# Mutating a nanobody against a bacterial peptidyl-prolyl cis-trans isomerase

The target was a bacterial peptidyl-prolyl cis-trans isomerase: MKKHIFLTALFALIFSLFSHATNVILHTNQGDIVIELDEKNAPISSQNFLQYSQSGFYNGTIFHRVIDGFMIQGGGFSSGMQKKTTHDPIKNEANNGLKNIAGSVAMARTADPHSATSQFFINLVDNTFLNHTAETEQGWGYAVFGKVVEGMDIVNKIAKVQTGRQGFHRDVPK

The starting nanobody, numbered sequentially rather than by an antibody scheme, was: QVQLVESGGGLVQAEGSLRLSCLVSGDVSDILFMGWYRQAPGKQREFVARIYSDGSTKYADSVRGRFTISKDNSKKTLYLQMGSLQPEDTAVYYCRLVSLSDYWGQGTQVTVSS

Backbone model:
Amino acid sequence: MKKHIFLTALFALIFSLFSHATNVILHTNQGDIVIELDEKNAPISSQNFLQYSQSGFYNGTIFHRVIDGFMIQGGGFSSGMQKKTTHDPIKNEANNGLKNIAGSVAMARTADPHSATSQFFINLVDNTFLNHTAETEQGWGYAVFGKVVEGMDIVNKIAKVQTGRQGFHRDVPK
Amino acid sequence: QVQLVESGGGLVQAEGSLRLSCLVSGDVSDILFMGWYRQAPGKQREFVARIYSDGSTKYADSVRGRFTISKDNSKKTLYLQMGSLQPEDTAVYYCRLVSLSDYWGQGTQVTVSS
Repeated sequence: MKKHIFLTALFALIFSLFSHATNVILHTNQGDIVIELDEKNAPISSQNFLQYSQSGFYNGTIFHRVIDGFMIQGGGFSSGMQKKTTHDPIKNEANNGLKNIAGSVAMARTADPHSATSQFFINLVDNTFLNHTAETEQGWGYAVFGKVVEGMDIVNKIAKVQTGRQGFHRDVPK
Repeated sequence: QVQLVESGGGLVQAEGSLRLSCLVSGDVSDILFMGWYRQAPGKQREFVARIYSDGSTKYADSVRGRFTISKDNSKKTLYLQMGSLQPEDTAVYYCRLVSLSDYWGQGTQVTVSS
């Protein structure tokens, strides 16, 4: 979608032409969220997210798991909680030095550390217990690959959604 | 099958204390955090306290300094020590376990009389 970040000097303009951040805009019913990808430190996860984004895979998906004070998670289910078919899983890049701080975006996965596909989450607070500590099932952590650069107020609004009548069984946004 | 069973609720006078327990049964792996939530009549369920897998804790402002969350991994039990209880602490208290799935207990009633 719309992608641009500029450094603002003539020398910086030349540098910007060789290096620029990729942004993805999530158009939600609560407003827009702009995510800047960290392709340098999380190339596999960033490219994976871009491929799903560019193919239209995320269109019509919901934030199906919302836990206030923790994170919001989406990218795997359409409305009505129907799971979408994904490509093969990617390896876990959580050992890349990026931390699960407020506003960061990370790959969701199963208990297998190398099982992430399309699902991602946005950290609402610093979640240091999600960070990589060891290459073990317990210590792999969750791979950060980007950060929210615009629309954190929209993220926080989504986080306040309670499981209402539509989500009697889980913390599911509308 | 994971199950959460709360106990320790009851009726207590203002300024009193209660200790809630939450026994976790079943295979529990990859716990991200456990916590306590409460719901007073006619109000939305609210966060009370949380303990993360690394042992760090968080508290709602309304209970900070009065409540203490802890866990005993050998007994698979989460605790909430509630001190200096006030009538506004009256609610059903729910245990929550967050892993790859979300689990909730059935709740235990705490009633604080003035």

Nothing was measured in a lab, so every structure and every effect described here is a computed prediction.

## Candidate 1: D102F

The binder's D102, in CDR3, formed a salt bridge with the target's R65 and lay near the like-charged target residue D171. With phenylalanine there, predicted affinity was lower, and the complex could not be modelled reliably. Losing the attraction to R65 probably cost more than relieving any repulsion gained.

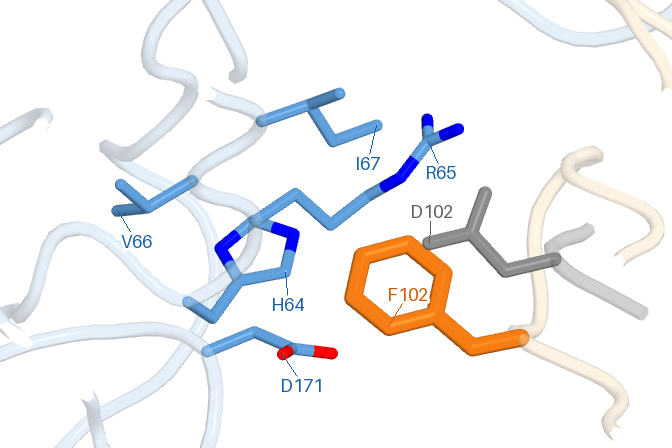
D102F near target residues R65, I67 and D171, with the old side chain gray, the new one orange and the target's residues blue. Only one of the repeated predictions is pictured each time, with dashes for its possible hydrogen bonds; a bond that most other predictions lack is treated as absent in the text.

## Candidate 2: S101E and D102N

In CDR3, S101 only grazed the target's R65, while D102 paired with it. Predicted affinity decreased sharply, and no dependable binding mode emerged. Asparagine keeps aspartate's shape without its charge, and an acid one position earlier apparently did not compensate, although the two effects could not be separated.

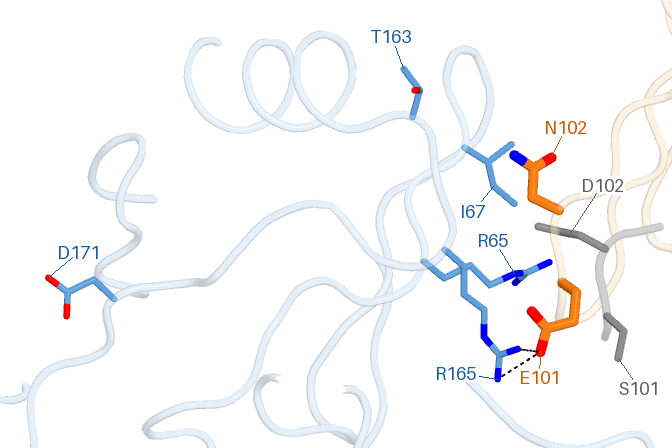
S101E and D102N with target residues R65, I67 and D171.

## Candidate 3: R96K

R96, in CDR3, lay against the target's I67 and formed a salt bridge with its D171. The mutation was predicted to be neutral. Lysine lost the bridge and only brushed I67, suggesting that the arginine's contacts contributed little. The starting design remained the running best.

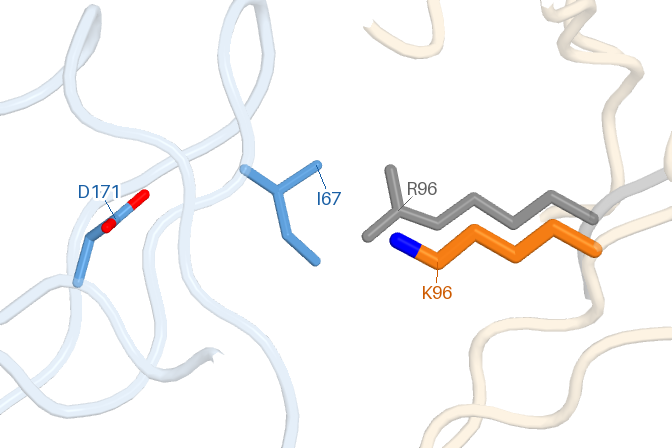
R96K with target residues I67 and D171.

## Candidate 4: D54I

D54, in CDR2, rested against F129 in a target helix. The isoleucine candidate was a poorer predicted binder, with an uncertain placement on the target. A hydrophobic side chain might seem a natural partner for an aromatic ring, and the contacts did not explain the loss.

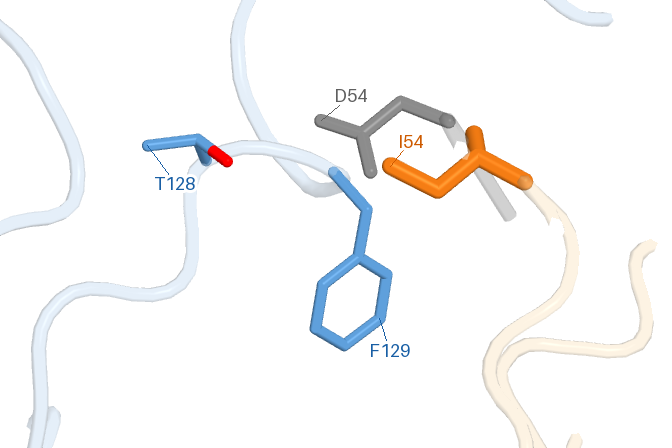
D54I beside target residues T128 and F129.

## Candidate 5: Y52W and D102T

Y52, in CDR2, packed against the target's F129, and D102 supplied the salt bridge to its R65. Together the mutations were predicted to be strongly deleterious, leaving no trustworthy model of the complex. Tryptophan may have been too bulky, but the missing charge at 102 could also have been responsible.

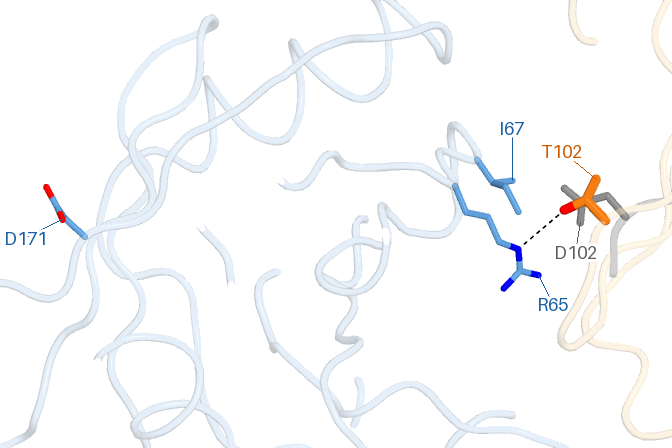
D102T with target residues R65, I67 and D171.

## Candidate 6: K58L

K58, in CDR2, made only glancing contact with the target's V125. Predicted affinity was essentially unchanged. Leucine found no consistent partner, as might be expected at the edge of an interface, and the mutation was not carried forward.

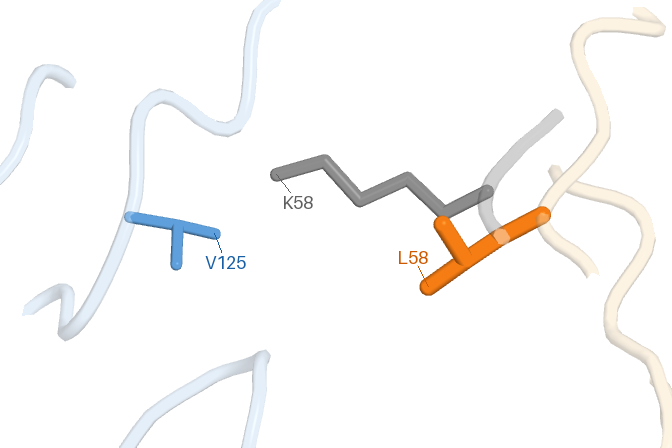
K58L near target residue V125.

## Candidate 7: L32V and D102S

L32, in CDR1, packed against the target's F70 and Y142, while D102 paired with its R65. Predicted affinity decreased, and the binding mode became uncertain. The shorter valine may have reached the rings less well, but serine also removed the salt bridge, so neither could be blamed alone.

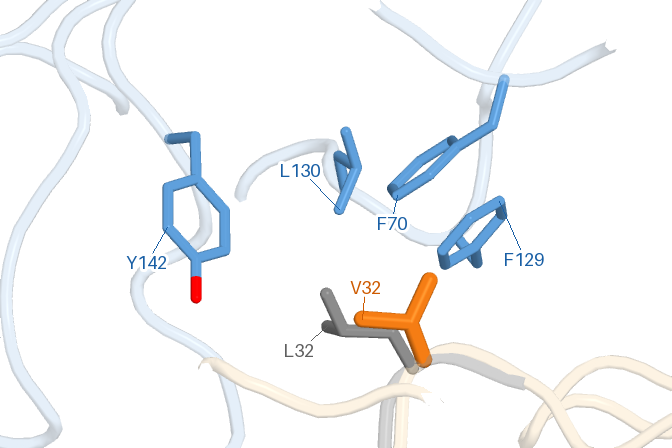
L32V, laid onto the earlier design's pose, with target residues F70, F129, L130 and Y142.

## Candidate 8: D54E and S101R

The binder's D54 sat against the target's F129, and its S101 lightly touched the target's R65. This candidate was a poorer predicted binder and could not be placed with confidence. An arginine near R65 could have been repelled, or the longer acid could have fitted badly. The starting design was still the running best.

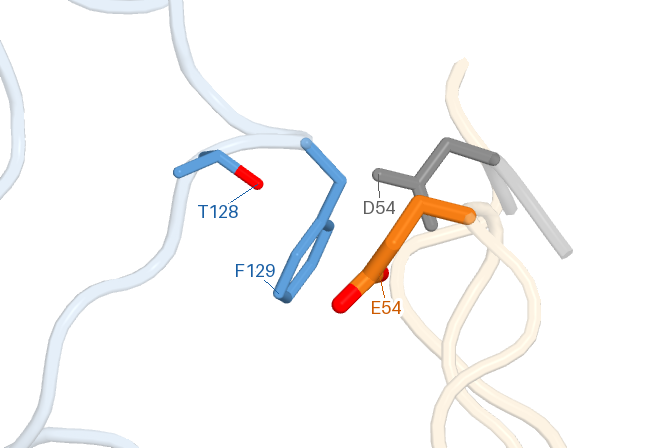
D54E beside target residues T128 and F129.

## Candidate 9: L32M and L100Q

L32 lay against the target's F70 and Y142, and L100, in CDR3, against T110 in a target loop. Predicted affinity increased, and the pair became the running best.

M32 kept both aromatic partners and also reached the target's F129. Q100 retained T110 and added a hydrogen bond to the target's Y142. Flexible methionine often fits well among rings, and glutamine offers a polar tip that leucine lacks, so either or both may have helped.

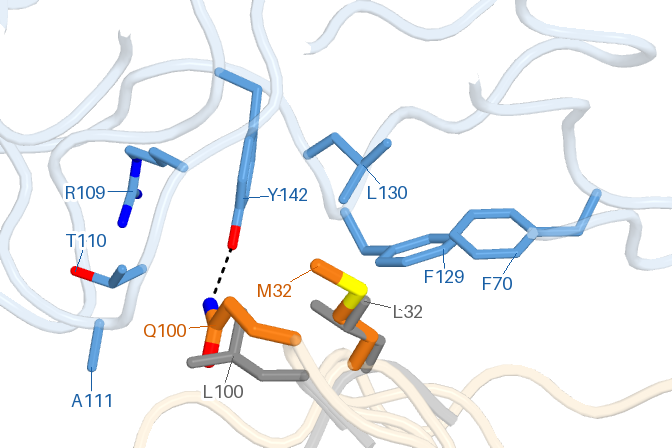
L32M and L100Q among target residues F70, T110, F129 and Y142.

## Candidate 10: Y52N

The binder's Y52 rested on the target's F129. Asparagine was predicted to be beneficial and joined the running best.

N52 still packed against F129, while M32 lost that contact and the binder's R50 lost a hydrogen bond to the backbone of the target's D68. The contacts therefore did not explain the gain. A compact polar residue may simply have let CDR2 sit more comfortably.

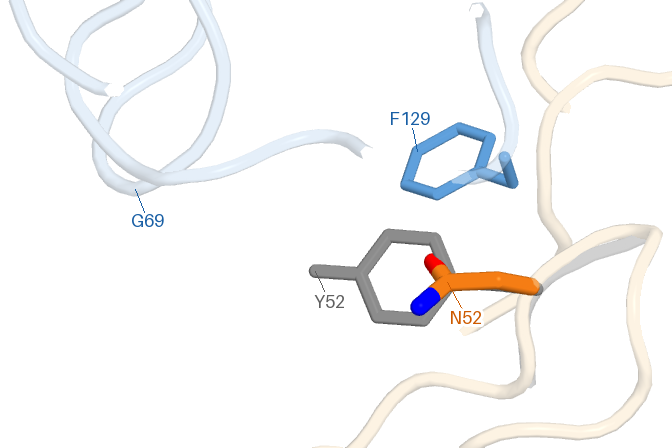
Y52N with target residues G69 and F129.

## Candidate 11: Q100Y

The binder's Q100 packed against the target's T110 and hydrogen-bonded to its Y142. With tyrosine, predicted affinity stayed about level. The ring covered the target's T110 and A111 but gave up the hydrogen bond, plausibly an even trade. The running best kept glutamine.

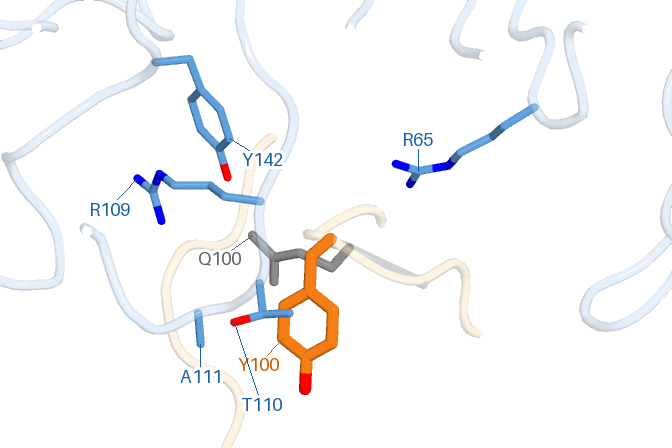
Q100Y with target residues T110, A111 and Y142.

## Candidate 12: D30E and R50I

In the running best, D30 of CDR1 hydrogen-bonded to the target's Y142. R50 of CDR2 hydrogen-bonded to the target's N127 and to the backbone of its G69. Predicted affinity was much lower, and no convincing complex was modelled. Isoleucine cannot make arginine's side-chain hydrogen bonds, and the longer glutamate may have missed Y142, but their shares of the loss were unknown.

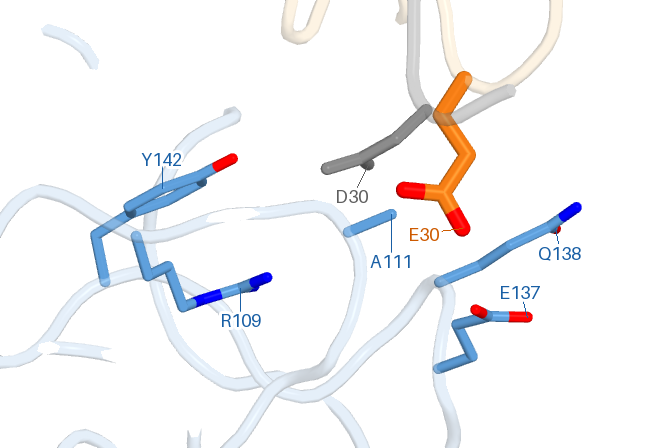
D30E with target residues R109, A111, Q138 and Y142.

## Candidate 13: N52M

The binder's N52 sat against the target's F129. Methionine made a poorer predicted binder, so asparagine stayed. M52 also packed on F129, so merely touching the ring was not enough. Asparagine had now outperformed both tyrosine and methionine, suggesting a preference for a small polar side chain.

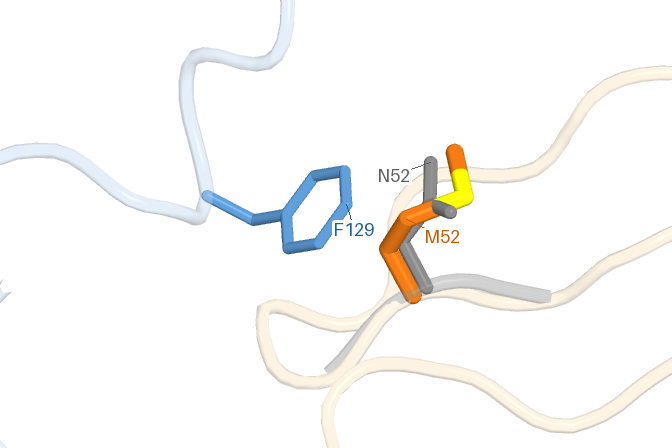
N52M beside target residue F129.

## Candidate 14: S53F

S53, in CDR2, scarcely reached the target's F129. Predicted affinity was higher with phenylalanine, and this candidate became the running best.

F53 packed against F129, a ring-on-ring contact that probably buried more nonpolar surface. The wider interface shifted too. The binder's F33 gained the target's I67, and framework residue Y37 packed against the target's D68 and hydrogen-bonded to its backbone. Meanwhile, the binder's D30, M32 and Q100 lost their contacts with the target's Y142, F70 and T110, respectively.

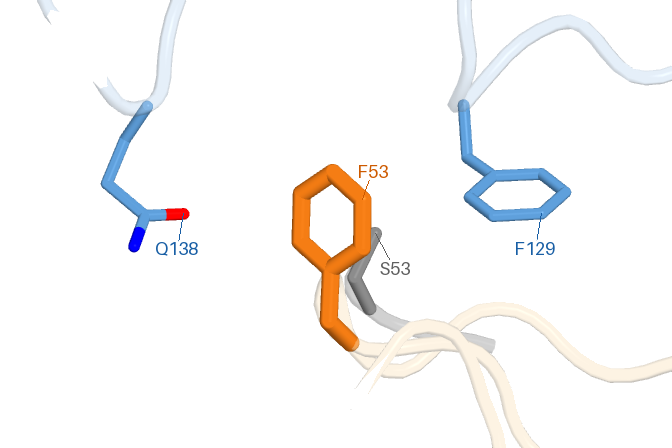
S53F with target residues F129 and Q138.

## Candidate 15: F33T and R96W

F33, in CDR1, packed against I67 and F70 on the target's strands, and the binder's R96 also leaned on I67. Predicted affinity decreased steeply, and the modelled placement was unreliable. Threonine probably left the hydrophobic patch poorly covered, and tryptophan may have crowded it. Neither mutation was tested alone.

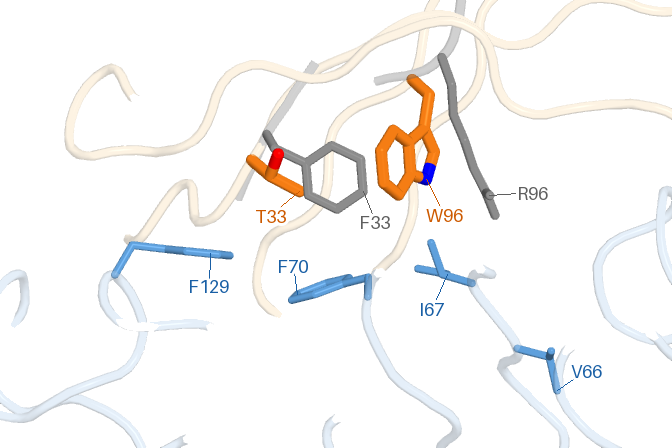
F33T and R96W with target residues V66, I67, F70 and F129.

## Candidate 16: K58L and R96S

The binder's K58 now hydrogen-bonded to the backbone of the target's D126, while its R96 packed against the target's I67. The combination was a better predicted binder and became the running best.

L58 only skimmed the target's G69 and V125, and S96 had no lasting contact. Elsewhere, the binder's M32 and Q100 regained the target's F70 and T110, F53 reached the target's Q138, and F33 lost I67. Removing long, charged side chains may have let the nanobody settle differently. K58L had been predicted to be neutral alone, but in a different background, so R96S could not be given sole credit.

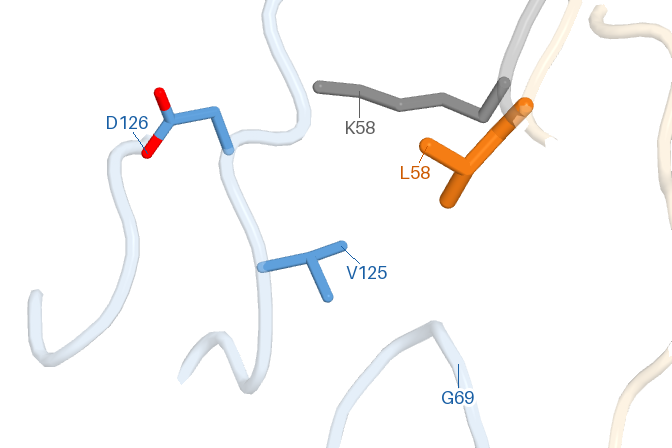
K58L with target residues G69, V125 and D126.

## The final design

The best design overall carried L32M, Y52N, S53F, K58L, R96S and L100Q. Its predicted affinity was much higher than that of the starting design, and its interface was modelled with confidence.

Its sequence was: QVQLVESGGGLVQAEGSLRLSCLVSGDVSDIMFMGWYRQAPGKQREFVARINFDGSTLYADSVRGRFTISKDNSKKTLYLQMGSLQPEDTAVYYCSLVSQSDYWGQGTQVTVSS

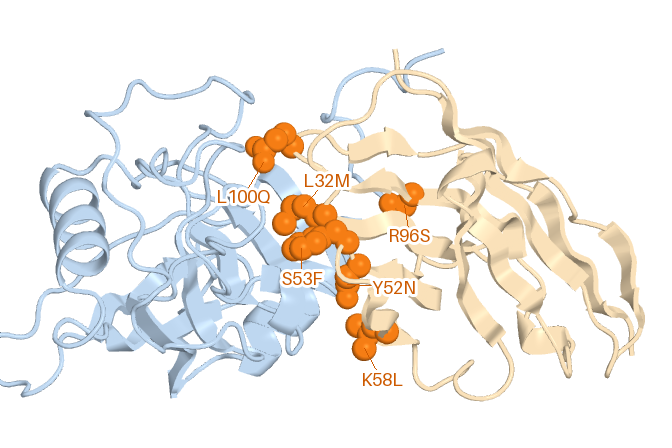
The whole final complex, with the target pale blue, the binder pale orange and the side chains that differ from the start as orange spheres.

## What this target wants from a binder

The predictions favored covering the target's hydrophobic residues. In the final model, the binder's M32 lay against the target's F70 and Y142, F33 against F70, and V98 against I67. Around the target's F129, the preferred arrangement was a small polar residue at binder position 52, an aromatic ring at 53 and the original aspartate at 54.

Polar contacts completed the interface. The target's R65 paired with the binder's D102 and hydrogen-bonded to the backbone of its S99. The binder's R50 hydrogen-bonded to the target's G69 backbone and N127, while framework residues Y37 and F47 held the target's D68. Binder position 100, against the target's T110, accepted glutamine or tyrosine, and positions 58 and 96 did not need their positive charges.

The predictions argued against removing the acid at 102, since every candidate lacking it had lower predicted affinity, and against methionine or tyrosine at 52 and isoleucine at 54. They also favored keeping F33 and R50, though less certainly, because each was replaced only alongside another mutation.